The target is an acyl-CoA-binding protein from Comamonadaceae.

Target sequence: MSDLNTAFEAAKEAALNMSERPDNQTLLKLYGLYKQGAHGDNNEPKPGFTDFVASAKWNAWNQCKGMAQDDAKQQYIDMIQELL

Starting binder: SSFIEELVDAMEEVNKKQEKVLKEVRKIFKEAEKKGKPVKEPVEKAIKVLREFEKETGLPIPEEQAAEIFAEEAGPEPFAEKIKKEARKLYAEQ

All structures and outcomes here come from computation, not from measurement at the bench.

## Ile4 and Asn15

In the binder's first helix, Ile4 nestles among target Ala15, Leu27, Leu30, Tyr31 and Tyr76, while Asn15 grazes target Val53. With Ile4Thr and Asn15Gln, is predicted binding tightened or loosened?

Loosened, by the look of it. Thr4 hydrogen-bonds to target Tyr76 but loses Ala15 and Leu27, and Gln15 still only grazes Val53. A small polar side chain may fill this greasy patch less well.

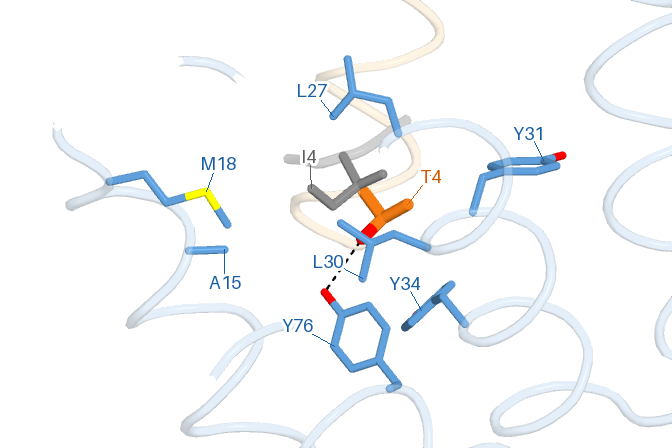
Ile4Thr near target Leu27, Leu30, Tyr31 and Tyr76, with the old side chain gray, the new one orange and target residues blue. Each close-up shows one of several predicted models, with close polar atoms joined by dashes; the text goes by what most predictions agree on, which may be fewer bonds.

## Glu5 and Phe53

Binder Glu5, in helix 1, touches target Tyr31 and forms a salt bridge with Lys57; binder Phe53, in helix 2, rests against target Phe52. Do Glu5Phe and Phe53Leu leave predicted binding better or worse than the starting baseline?

Worse. Phe5 meets target Tyr31, Tyr34 and Lys35, and Leu53 still reaches Phe52. The lost salt bridge or the smaller side chain beside Phe52 could be responsible.

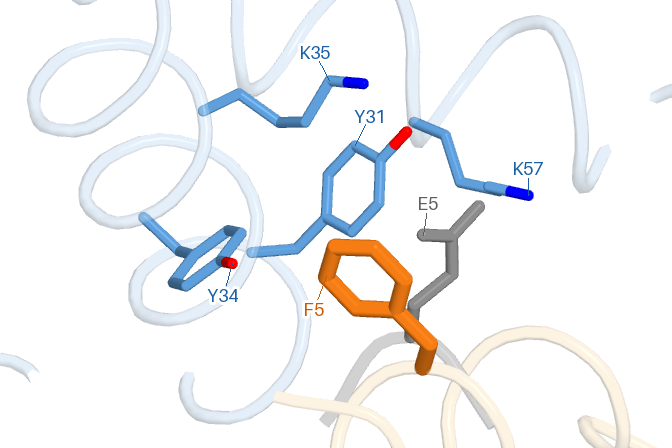
Glu5Phe with target Tyr31, Tyr34, Lys35 and Lys57.

## Ser2, Asp9 and Glu68

In helix 1, Ser2 touches target Tyr34 and Asp9 pairs with target Lys57; in helix 3, Glu68 lies against target Phe49. Does the candidate with Ser2Ala, Asp9Asn and Glu68Met improve predicted binding?

No, it is about level, and the baseline stays. Each new residue keeps its partner, with Asn9 trading the salt bridge for a hydrogen bond, which may be why little changes.

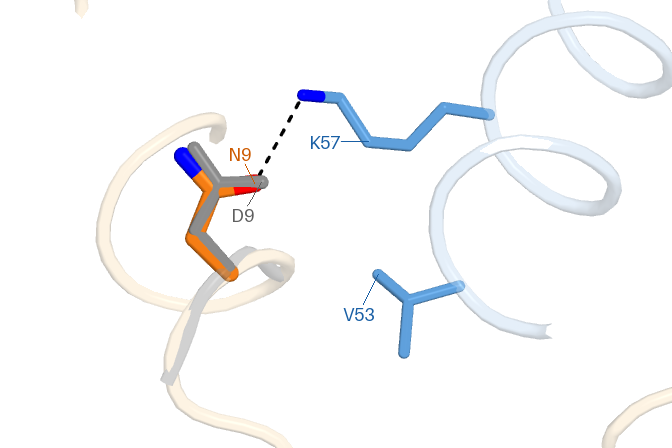
Asp9Asn with target Val53 and Lys57.

## Leu7, Asn15 and Gln18

Along helix 1, Leu7 touches target Leu27 and has a backbone hydrogen bond to Arg21. Asn15 skims target Val53, and Gln18 lies against target Phe52, bonding to its backbone. What affinity change is expected from Leu7Gln, Asn15Gln and Gln18Tyr?

An increase, and all three carry forward. Gln7 keeps only Leu27. Gln15 hydrogen-bonds to the backbone of target Thr50, Phe52 and Val53, while Tyr18 bonds to the Phe49 backbone and covers Thr50 and Phe52.

The longer side chains seem to grip this target loop and the helix after it. Gln15 made no such bonds alongside Ile4Thr, so it may depend on its new neighbours.

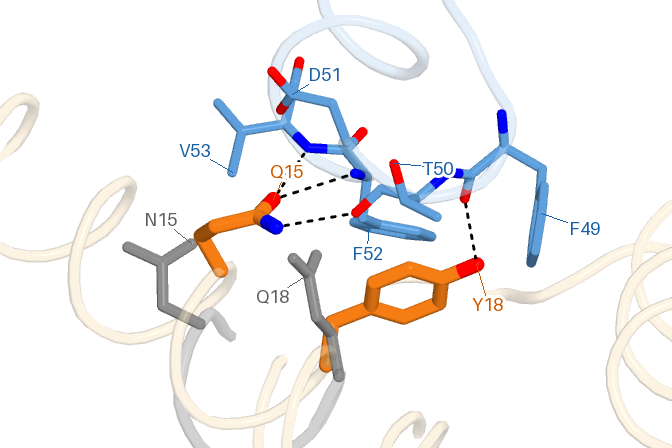
Gln18Tyr and Asn15Gln along target Phe49 to Val53.

## Phe53 and Glu72

Binder Phe53 contacts target Phe52, and Glu72, in helix 3, contacts target Phe49. Do Phe53Leu and Glu72Arg tighten or loosen the modelled binding?

They loosen it considerably. Arg72 reaches target Phe49 and Thr50, but Leu53 loses steady contact, and binder Tyr18 gives up its bond to Phe49. Both candidates with Leu53 lose ground, hinting that the larger ring is useful there.

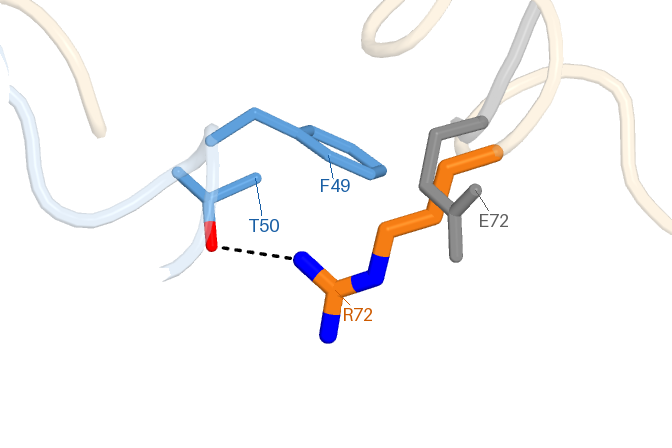
Glu72Arg beside target Phe49 and Thr50.

## Ala10, Val14 and Leu59

In helix 1, Ala10 brushes target Arg21 and Asn24, and Val14 meets target Phe52 and Val53. Leu59, in a binder loop, sits among target Asn24, Gln25, Leu28 and Phe52. Is predicted binding better or worse with Ala10Leu, Val14Ala and Leu59Asn?

Much worse. Leu10 finds no stable partner, Ala14 loses Val53, and Asn59 loses Gln25 and Leu28. Removing hydrophobic surface around target Phe52 is the likely cost.

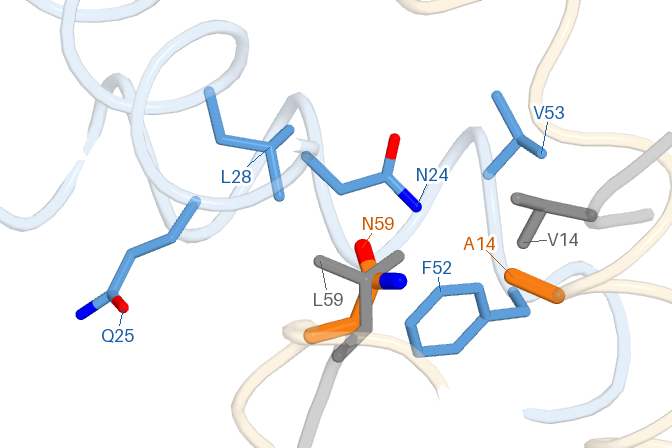
Leu59Asn and Val14Ala with target Asn24, Gln25, Leu28, Phe52 and Val53.

## Phe3, Met11 and Gln15

In helix 1, Phe3 touches target Ala15, Leu16 and Met18, Met11 touches target Leu28 and Val53, and Gln15 holds the backbone around target Phe52. Do Phe3Gln, Met11Phe and Gln15Ile represent an improvement in predicted binding?

No, a large regression. The binder cannot be placed reliably, so its new contacts are unknown. Isoleucine cannot make glutamine's side-chain hydrogen bonds, though the other substitutions may matter as much.

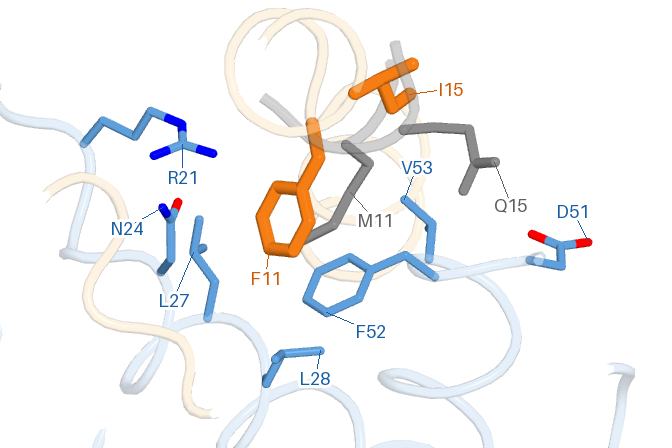
Met11Phe and Gln15Ile near target Leu27, Leu28, Phe52 and Val53.

## Ala10 and Glu68

Binder Ala10 lightly contacts target Arg21 and Asn24, while Glu68 has no steady partner in this baseline. What should Ala10Asn and Glu68Ala do to predicted affinity?

Raise it, and both join the baseline. Asn10 makes no lasting contact here, but Ala68 settles against target Phe49. Nearby, binder Ile69 touches that ring, Gln65 bonds to the Phe49 backbone, and Glu64 forms a salt bridge with target Lys46. A small, uncharged residue may let helix 3 sit closer.

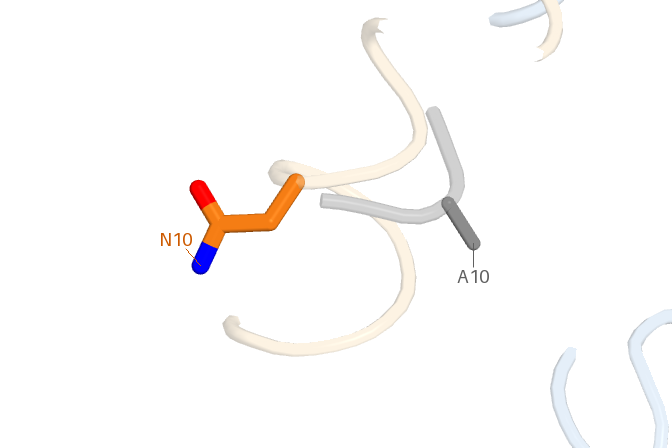
Ala10Asn, with the old binder laid onto the new pose and no target residue near enough to draw.

## Val8, Gln15 and Pro62

Val8, in helix 1, contacts target Leu27, Leu28, Tyr31 and Lys57. Gln15 bonds to the target backbone, and Pro62, in a loop, skims target Asn59. With Val8Gln, Gln15Thr and Pro62Asp, is predicted binding tighter or looser?

Looser, it appears, and the binder shifts position. Gln8 only brushes Lys57, Thr15 only brushes Val53, and Asp62 holds nothing steadily. Threonine is probably too short for the backbone bonds, and polar Gln8 may suit the leucines poorly.

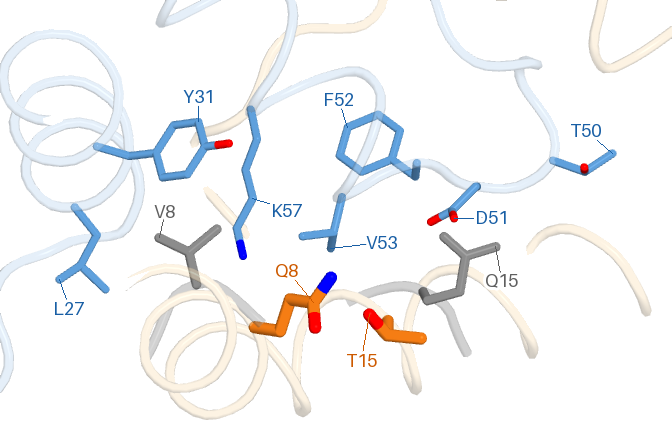
Val8Gln and Gln15Thr with target Leu27, Tyr31, Phe52, Val53 and Lys57.

## Gln15, Glu64 and Ala68

Gln15 bonds to target Thr50, Phe52 and Val53; in helix 3, Glu64 pairs with target Lys46 and Ala68 meets target Phe49. Do Gln15Met, Glu64Gln and Ala68Ile make the computed binding better or worse?

Worse. Met15 lies along target Asp51, Phe52 and Val53 without hydrogen bonds, and Ile68 keeps Phe49. The salt bridge goes, as does binder Gln65's bond to Phe49. Nonpolar contact seems a poor substitute for these polar links.

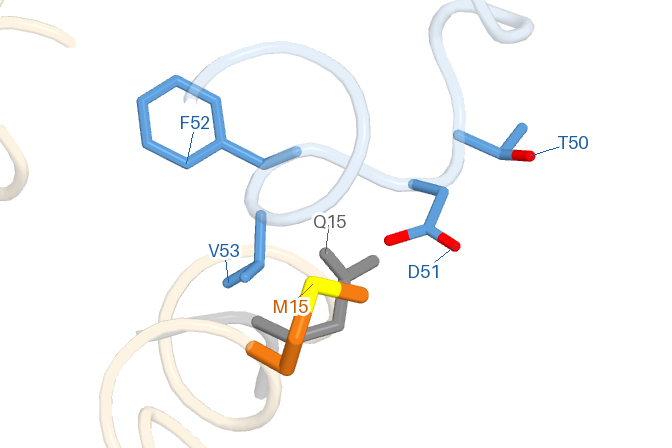
Gln15Met along target Thr50 to Val53.

## Met11, Leu59 and Gln65

Binder Met11 touches target Asn24, Leu27 and Val53, Leu59 spans target Asn24, Gln25, Leu28 and Phe52, and Gln65 bonds to the target's Phe49 backbone. Are Met11Leu, Leu59Met and Gln65Leu a predicted improvement?

No, a step back. Leu11 makes only glancing contacts, and Met59 loses Gln25. Leu65 touches Phe49 and Phe52 but gives up the hydrogen bond, while binder Ala68 and Ile69 leave Phe49. Shape and hydrogen bonding apparently matter beyond greasiness alone.

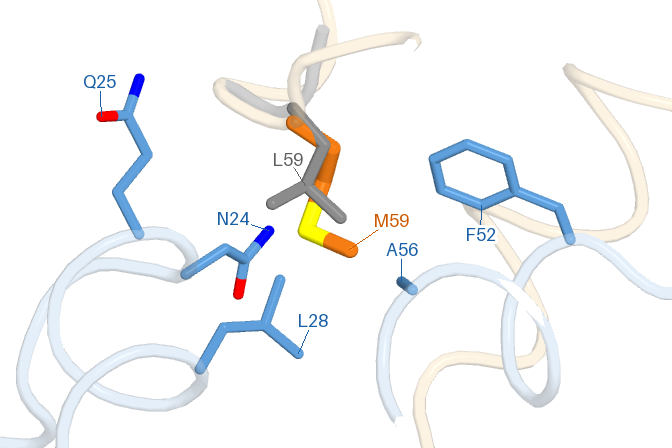
Leu59Met among target Asn24, Gln25, Leu28, Phe52 and Ala56.

## Glu5 and Leu59

Binder Glu5 now rests against target Tyr31 and Tyr34, and Leu59 still lies between target Leu28 and Phe52. What affinity change is expected for Glu5Asp and Leu59His?

A steep decrease, with no trustworthy bound structure to inspect. A polar ring may fit badly in leucine's place, but the shorter Asp5 could contribute too.

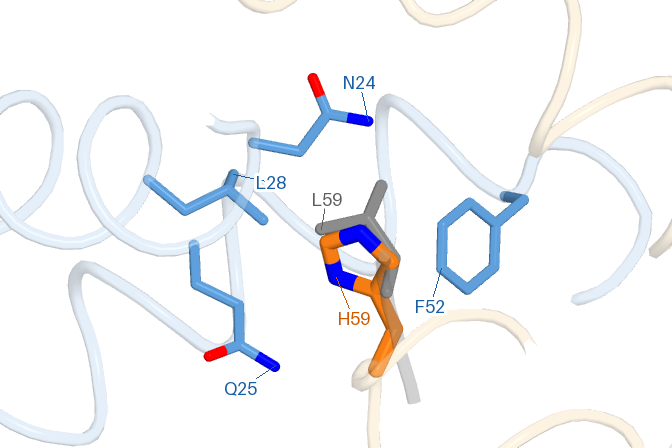
Leu59His among target Asn24, Gln25, Leu28 and Phe52.

## Glu33 and Thr57

Glu33, in helix 1, has no regular contact with the target, and Thr57, in helix 2, bonds through its backbone to target Asn24. Do Glu33Arg and Thr57Val tighten or loosen predicted binding?

They seem to tighten it, and both enter the baseline. Arg33 also stays clear of the target, and Val57 keeps the backbone bond, which needs no side-chain hydroxyl. The contacts do not explain the gain.

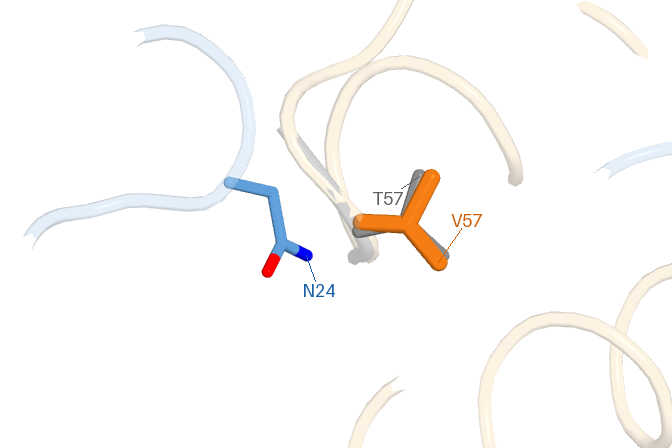
Thr57Val beside target Asn24.

## Asn10, Tyr18 and Leu22

In helix 1, Asn10 now touches target Arg21 and hydrogen-bonds to Asn24. Tyr18 bonds to target Phe49 and covers Thr50 and Phe52, and Leu22 touches Thr50. Do Asn10Glu, Tyr18Leu and Leu22His leave predicted binding better or worse?

Far worse. Glu10 merely grazes Arg21, Leu18 keeps only Phe52, and His22 loses steady contact. Binder Ile69 and Glu72 also leave target Phe49, suggesting that the hold on that whole loop slackens.

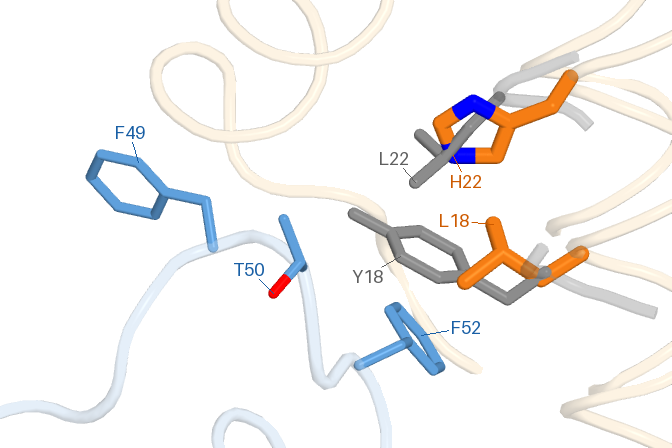
Tyr18Leu and Leu22His with target Phe49, Thr50 and Phe52.

## Phe3 and Glu73

Binder Phe3 now lies against target Met18, Arg21 and Pro22, while Glu73, in helix 3, skims target Phe49. Do Phe3Tyr and Glu73Tyr improve the modelled binding?

No, it looks about equal, so neither is kept. Tyr3 meets target Ala15, Leu16 and Met18, and Tyr73 leans on Phe49, while binder Met11 loses target Leu28. The gains and losses may cancel.

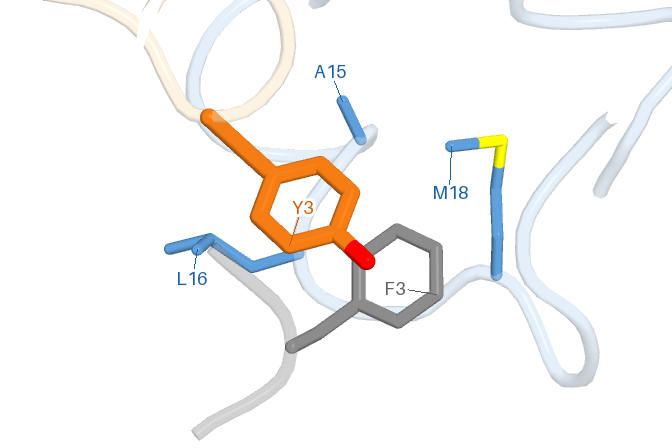
Phe3Tyr near target Ala15, Leu16 and Met18, with the old binder laid onto the new pose.

## Asn10 and Met11

Binder Asn10 contacts target Arg21 and Asn24, and Met11 reaches target Leu27, Leu28 and Val53. What affinity change is expected with Asn10Arg and Met11Ala?

A decrease. Arg10 has no steady partner, Ala11 just brushes Val53, and binder Gln15 loses its bond to Val53. Alanine probably leaves a gap, and arginine may be unwelcome near target Arg21.

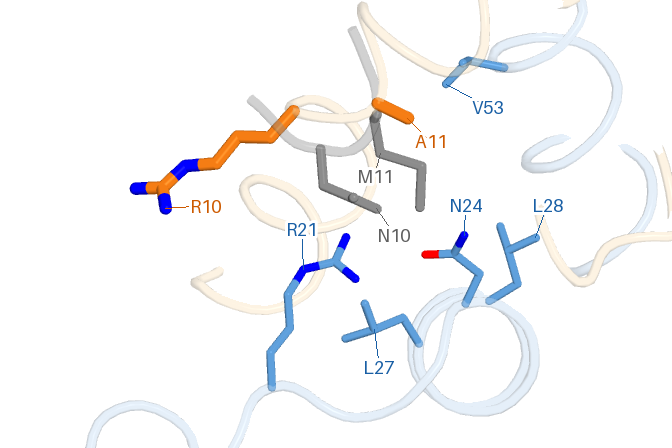
Met11Ala and Asn10Arg with target Arg21, Asn24, Leu27, Leu28 and Val53.

## What this target wants

The best design carries Leu7Gln, Ala10Asn, Asn15Gln, Gln18Tyr, Glu33Arg, Thr57Val and Glu68Ala. Its interface is modelled with confidence, and it is predicted to bind far better than the start.

Final binder: SSFIEEQVDNMEEVQKKYEKVLKEVRKIFKEARKKGKPVKEPVEKAIKVLREFEKEVGLPIPEEQAAAIFAEEAGPEPFAEKIKKEARKLYAEQ

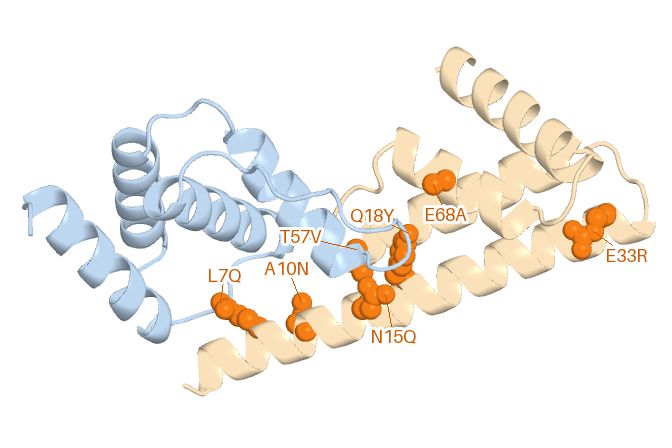
The final complex, with the target pale blue, the binder pale orange and side chains that differ from the start as orange spheres.

Substitutions always came in groups, so preferences at single positions are inferences. The predictions favor a binder that grips target Phe49 through Val53, with Gln15, Tyr18 and Gln65 hydrogen-bonding to the exposed backbone. They favor hydrophobic Val14, Phe53 and Leu59 around target Phe52, and a long, flexible Met11 reaching target Leu27, Leu28 and Val53. In helix 3, small Ala68 joins Ile69 against target Phe49, with acidic Glu64 facing target Lys46. At the other side, the favored design has an aromatic ring at position 3 and a neutral amide at 10 beside target Asn24.

By these predictions, the things to avoid are polar replacements for Leu59, smaller side chains at 11, 14 or 53, and trading the hydrogen bonds at 15, 18 and 65 for nonpolar contact alone.